# Reading a nanobody interface on YtpR

A methionine on a strand of YtpR, a putative tRNA-binding protein from Bacillota, meets three aromatic side chains of the starting nanobody. Around it, the target presents nonpolar patches, exposed backbone and charged side chains. All structures and outcomes here are computed by a predictive model rather than measured.

Target sequence: MLTEAFLQKIKELFQQNGLQDALDIDLTSKFAVGYVQSKDPHENADKLSVCQVDVGSETLQIVCGAPNVEAGQKVVVAKPGAVMPSGMKIKAAELRGVPSSGMICSAKELDLPNSPQEKGILVLDESYQTGSPFNI

Starting nanobody: QVQLVESGGGLVQAGGSLRLSCAASGIILRLFNVAWYRQDPGKQRALVARIDTDDSTDYDDSVKGRFTISRDNAKNTVHLQMNSLKPEDTAVYYCNAKFGYSIYQYWGQGTQVTVSS

In silico complex, binder last:
Amino acid sequence: MLTEAFLQKIKELFQQNGLQDALDIDLTSKFAVGYVQSKDPHENADKLSVCQVDVGSETLQIVCGAPNVEAGQKVVVAKPGAVMPSGMKIKAAELRGVPSSGMICSAKELDLPNSPQEKGILVLDESYQTGSPFNI
Amino acid sequence: QVQLVESGGGLVQAGGSLRLSCAASGIILRLFNVAWYRQDPGKQRALVARIDTDDSTDYDDSVKGRFTISRDNAKNTVHLQMNSLKPEDTAVYYCNAKFGYSIYQYWGQGTQVTVSS
């Protein structure tokens, strides 16, 4: 039987050795239902769009190259700090001077079982609530 | 700690074949769009072949019918089979892994291919 004192000691040992990221017991999902508020062409890159995506608590600017992204869609957003099933860690970044903070995901990138193999981002039914955690 | 490591380059006579390999660690390549690029001295990298996550492929016209890109997901590796090589194929070849429809990507360090006449 594990006691509170024992668990606290384990957490302290991990922190003292710089391993706090490895002991992430209470993970908050970095995947959320987003609403694409706007889509504009990327000024310096063909076939890329600069999207403003509402994730409930904030609006994120995300650069996306999917052929099917459009304003008004419900989507899955990997926020900065998300670790994708592929091992990719999502970080704030920029492309040719245009910031991008997060990723609008496809079913393939989320590695969802029995998912459609369609091109493009995953577009959710409108019943999904903007800002809700998306469980993967 | 993500690495893409190319191998299989070298010197070959015109008409010969080479098989390039791109082995990945720290990521699962089957979930990436993977491509081979070439770079000539003083020029920008140019797309040679691409394989998307649905395994659809695309090739530069100059290599179509001669080069084949393929995946080996069990070994976390992508290959470029280069047949009927020409001196014009001489270049440094780079592996690129691009994640979805995002701006995120990784590059290998490149492997030299030299085709003598």

Numbering is sequential along each chain, with no antibody scheme. Each mutant is built on and compared with the baseline, the best design so far.

## CDR1 and the near side of CDR3

What happens when CDR1 receives p.Ile28Leu and p.Phe32Leu?

Prediction: The mutant comes out ahead and becomes the baseline. Binder position 28 keeps its backbone hydrogen bond to target Ser86. Leu32 rests against that serine, as the phenylalanine does, and also reaches target Met88. The added nonpolar contact may help, though neither edit is tested alone.

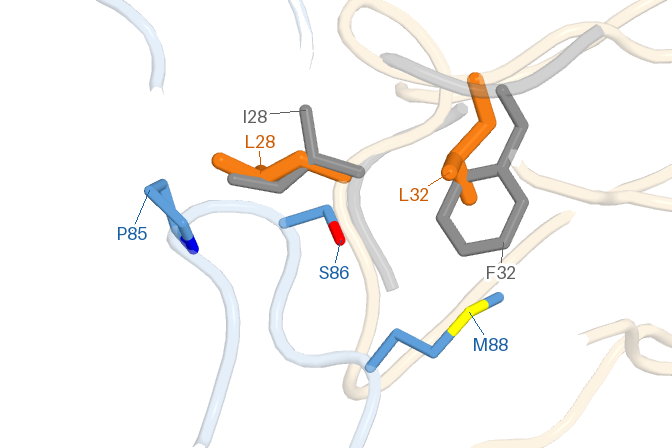
Edits p.Ile28Leu and p.Phe32Leu, with old side chains gray, new ones orange, and target Pro85, Ser86 and Met88 blue. Only one of the repeated predictions is pictured each time, with dashes for its possible hydrogen bonds; the text follows the consensus of the predictions, so the two can differ.

How does CDR3 respond to p.Lys98Leu with p.Tyr101Arg?

Prediction: Modelled binding is weaker, so the baseline stays. Binder Tyr101 lies against target Gly65, Ala66, Pro67, Ser106 and Gly120, whereas arginine retains only Gly65. Position 98 loses a marginal contact with target Met88. A flat ring probably covers these small residues better than a flexible, charged chain.

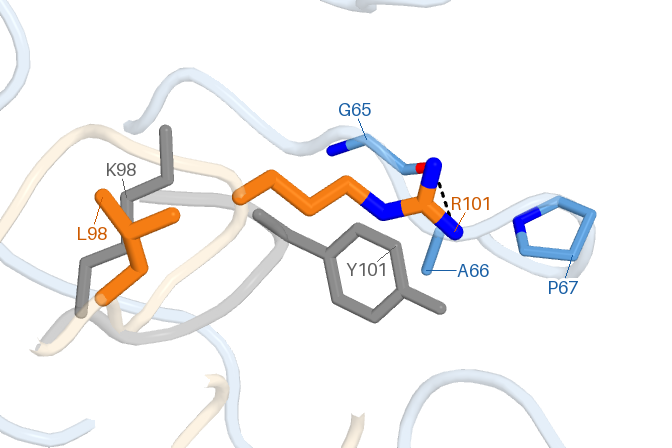
Edits p.Tyr101Arg and p.Lys98Leu with target Gly65, Ala66 and Pro67, the old binder overlaid on the new pose.

What follows from two arginines, p.Leu28Arg and p.Lys98Arg?

Prediction: A predicted gain, and both carry forward. Binder Arg28 keeps the backbone bond to target Ser86, adding a hydrogen bond to the target's Pro85 backbone and a salt bridge with its Asp111. Binder Arg98 has no lasting contact, making position 28 the likelier contributor.

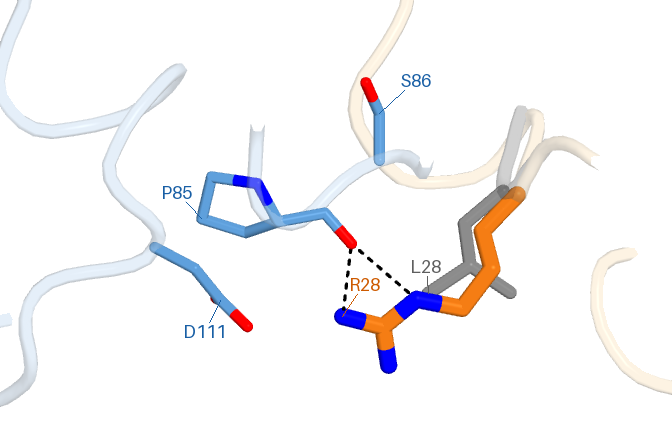
Edit p.Leu28Arg beside target Pro85, Ser86 and Asp111.

## The nonpolar strands and their rim

Does p.Phe99Leu make a difference?

Prediction: The mutant is about level, and the baseline stands. Leucine touches target Met84, Met88, Met103 and Glu109 just as phenylalanine does, suggesting that this methionine cluster needs no aromatic partner at position 99.

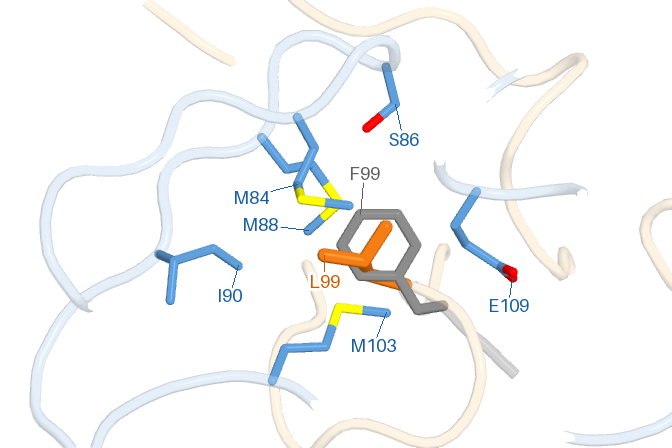
Edit p.Phe99Leu among target Met84, Met88, Met103 and Glu109.

What comes of pairing p.Leu32Phe with p.Ile103Leu?

Prediction: A large predicted loss, and neither is kept. Binder position 32 retains its partners, but position 103 leaves target Val63, Ala93, Glu94 and Leu95 for target Leu48. Leucine branches farther from the backbone than isoleucine and may fit this patch poorly.

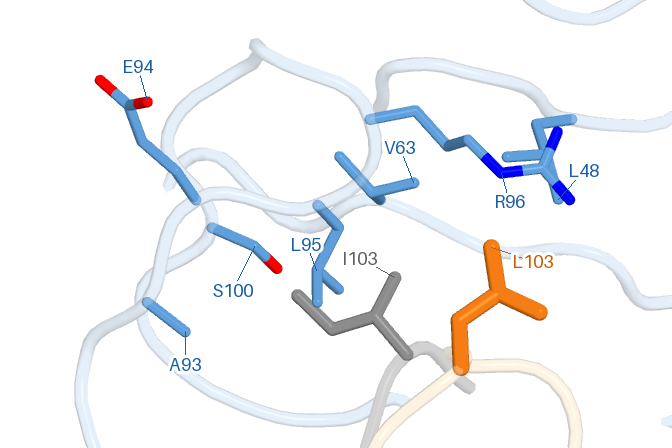
Edit p.Ile103Leu with target Leu48, Val63, Ala93 and Leu95.

How do p.Ile27Gln and p.Tyr104Leu fare?

Prediction: They come out far behind and are dropped. Binder position 27 loses target Ser86 and Gly87, keeping Met88. Binder Leu104 touches target Ile90 and Leu95, but lacks the tyrosine's hydrogen bonds to the target backbone at Lys91 and Gly102. Either loss could matter.

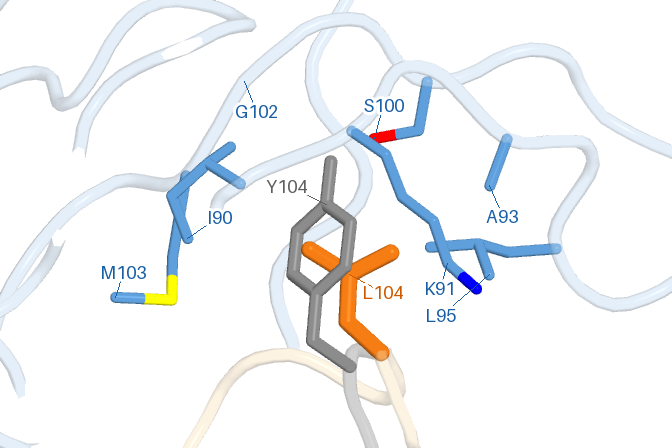
Edit p.Tyr104Leu near target Ile90, Lys91, Leu95 and Gly102.

What is the effect of p.Leu31Phe plus p.Ile103Leu?

Prediction: Computed binding is much weaker, leaving the baseline in place. Binder Phe31 meets the same target residues as leucine: Pro85, Ser86 and Asp111. Position 103 keeps target Leu95 but trades Val63, Ala93 and Glu94 for Leu48. That shift is again suspect, although the bulkier ring may contribute.

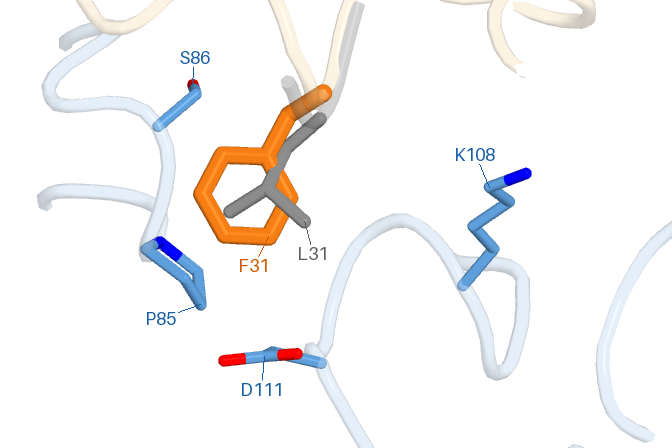
Edit p.Leu31Phe beside target Pro85, Ser86 and Asp111.

Where do p.Phe99Tyr and p.Tyr106Pro leave the design?

Prediction: Far behind the baseline, so both are discarded. Binder Tyr99 adds a hydrogen bond to target Ser86, but Pro106 gives up the contact with target Met88, and binder Tyr101 loses its backbone bond to target Gly65. Proline restricts backbone shape and may distort CDR3, or the larger residue at 99 may crowd it.

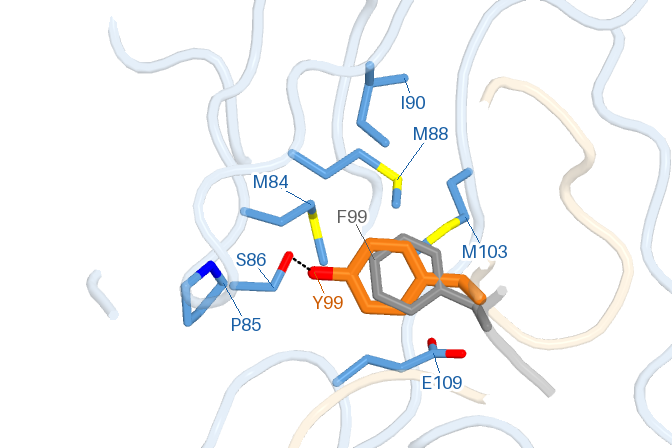
Edit p.Phe99Tyr with target Met84, Ser86, Met88 and Met103.

What if p.Arg30His and p.Asp54Val replace two charged residues?

Prediction: The predicted loss is large, and the baseline holds. Binder Arg30's salt bridge with target Asp111 disappears, and histidine only grazes target Lys108. Position 54 loses its own faint contact with that lysine. The missing charge pair is a plausible cause, though it is not isolated.

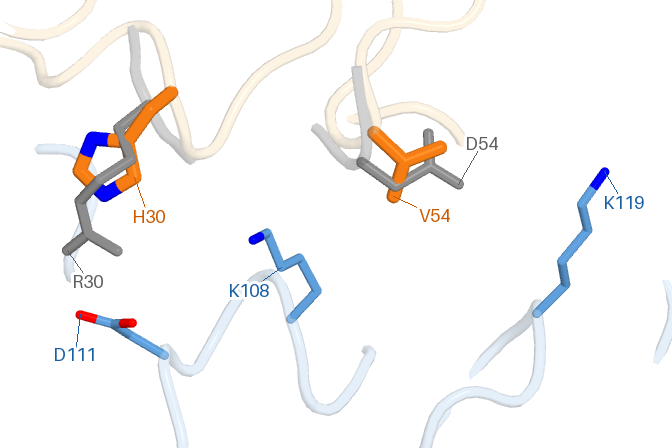
Edits p.Arg30His and p.Asp54Val with target Lys108, Asp111 and Lys119.

How does a mutant with p.Arg28Leu and p.Ile103Leu compare?

Prediction: Expected binding is weaker, and neither edit stays. Binder Leu28 retains the backbone bond to target Ser86 but loses the bonds to target Pro85 and Asp111. Binder Leu103 touches only target Leu95 and Arg96. Every mutant with this leucine loses target Val63 and falls behind, though always with a second edit.

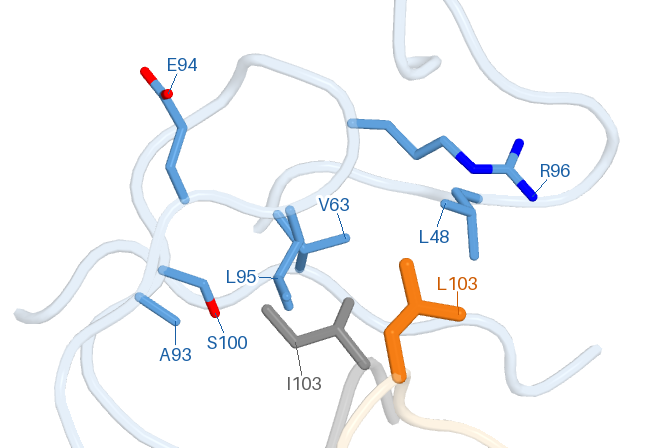
Edit p.Ile103Leu near target Val63, Leu95 and Arg96.

## The CDR3 loop and neighbouring CDR2

What does p.Phe99Ala do?

Prediction: It brings a predicted gain and sets a new baseline. Alanine keeps target Met88 and Met103 while releasing Met84 and Glu109. Elsewhere, binder Asp54 forms a salt bridge with target Lys119, Ile103 reaches target Ser100, and Tyr104 regains target Met88, although binder Leu32 and Tyr101 each lose some packing. With leucine neutral here, a much smaller side chain may let the loops settle differently.

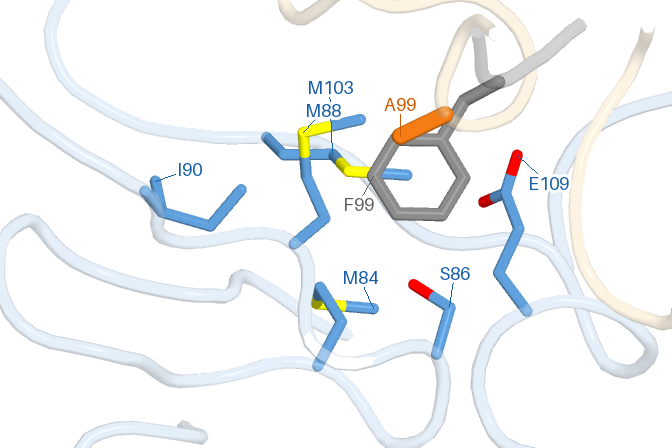
Edit p.Phe99Ala among target Met84, Met88, Met103 and Glu109.

What results from p.Ser56Asp with p.Arg98Gly?

Prediction: Essentially no change, so neither is adopted. Binder position 56 swaps a hydrogen bond to target Lys119 for a salt bridge, and position 98 still just brushes target Met88. Binder Asp54 also pairs with target Lys108. The contacts do not explain why these additions bring no benefit.

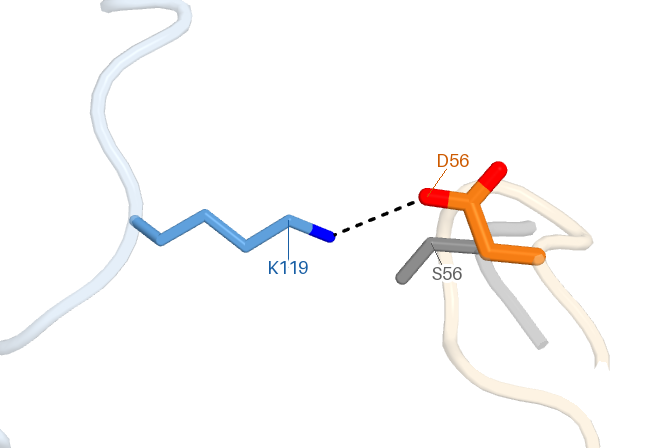
Edit p.Ser56Asp beside target Lys119.

How does the added methyl group of p.Gly100Ala affect the design?

Prediction: Modelled binding is stronger, and this mutant becomes the baseline. Position 100 keeps its backbone hydrogen bond to target Glu109. Binder Leu31 now touches target Lys108 and Leu32 regains target Met88, although binder Arg30 approaches the like charge of that lysine. Alanine gains no contact itself, but may steady the loop by limiting backbone freedom.

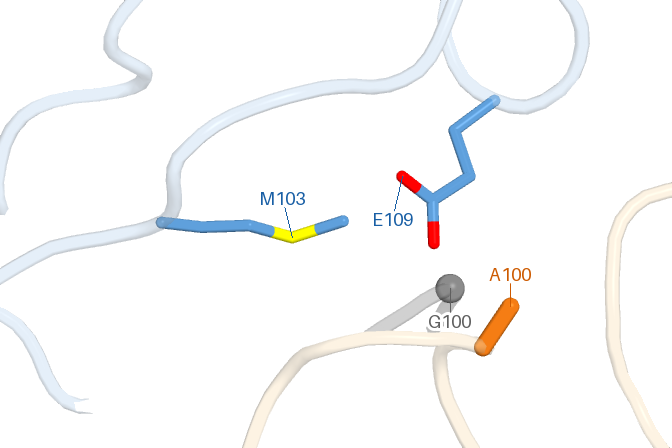
Edit p.Gly100Ala with target Met103 and Glu109.

What happens with p.Ile103Val?

Prediction: The mutant roughly ties, and isoleucine stays. Valine loses target Ala93 and Glu94 but holds Val63, Leu95 and Ser100. Like isoleucine, it branches at the beta carbon, which may explain why it is tolerated while the leucine mutants trail.

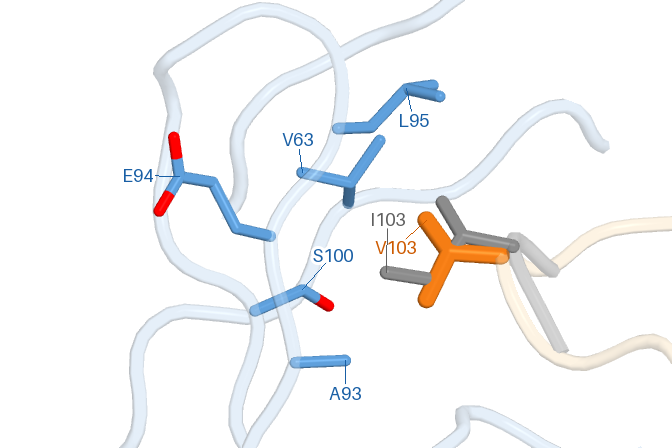
Edit p.Ile103Val near target Val63, Leu95 and Ser100.

What does exchanging rings through p.Tyr104His do?

Prediction: It gives a predicted loss, so tyrosine remains. Histidine keeps target Met88, Ile90 and the hydrogen bond to the Lys91 backbone, but loses target Gly102 and Met103. The shorter side chain probably cannot span both strands.

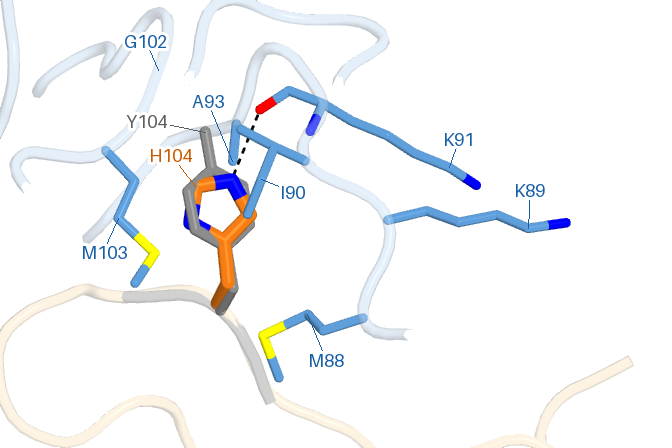
Edit p.Tyr104His with target Met88, Ile90, Lys91, Gly102 and Met103.

## The whole interface

The best design is the p.Gly100Ala mutant, which also carries p.Ile28Arg, p.Phe32Leu, p.Lys98Arg and p.Phe99Ala relative to the start. Its predicted binding is far stronger than the starting nanobody's, and its interface is modelled with confidence.

Final nanobody: QVQLVESGGGLVQAGGSLRLSCAASGIRLRLLNVAWYRQDPGKQRALVARIDTDDSTDYDDSVKGRFTISRDNAKNTVHLQMNSLKPEDTAVYYCNARAAYSIYQYWGQGTQVTVSS

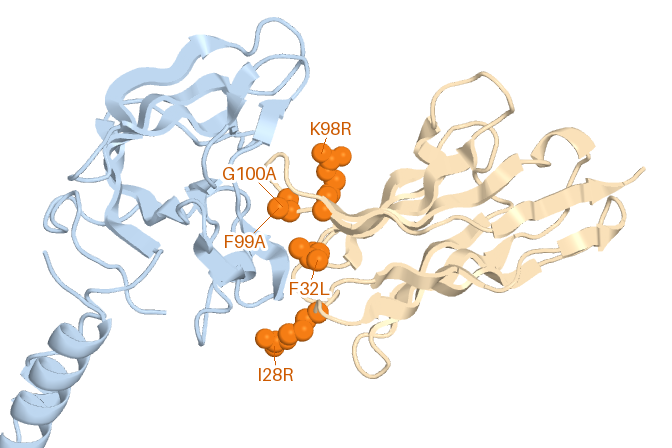
The final complex, with the target pale blue, the binder pale orange and side chains that differ from the start as orange spheres.

In CDR3, the predictions favor alanines at 99 and 100, a beta-branched side chain at 103 against target Val63 and Leu95, and tyrosine at 104 to combine packing with hydrogen bonds to the target backbone. On the less direct evidence of paired edits, they also favor binder tyrosines at 101 and 106, leucine at 32 against target Met88, and arginines at 28 and 30 facing target Asp111.

They weigh against histidine at 104 and, less certainly, leucine at 103 or 104, arginine at 101, proline at 106 and removal of the CDR1 salt bridges. More contacts alone do not ensure a predicted gain: the modelled interface appears to depend more on side chains whose length and branching fit the surface.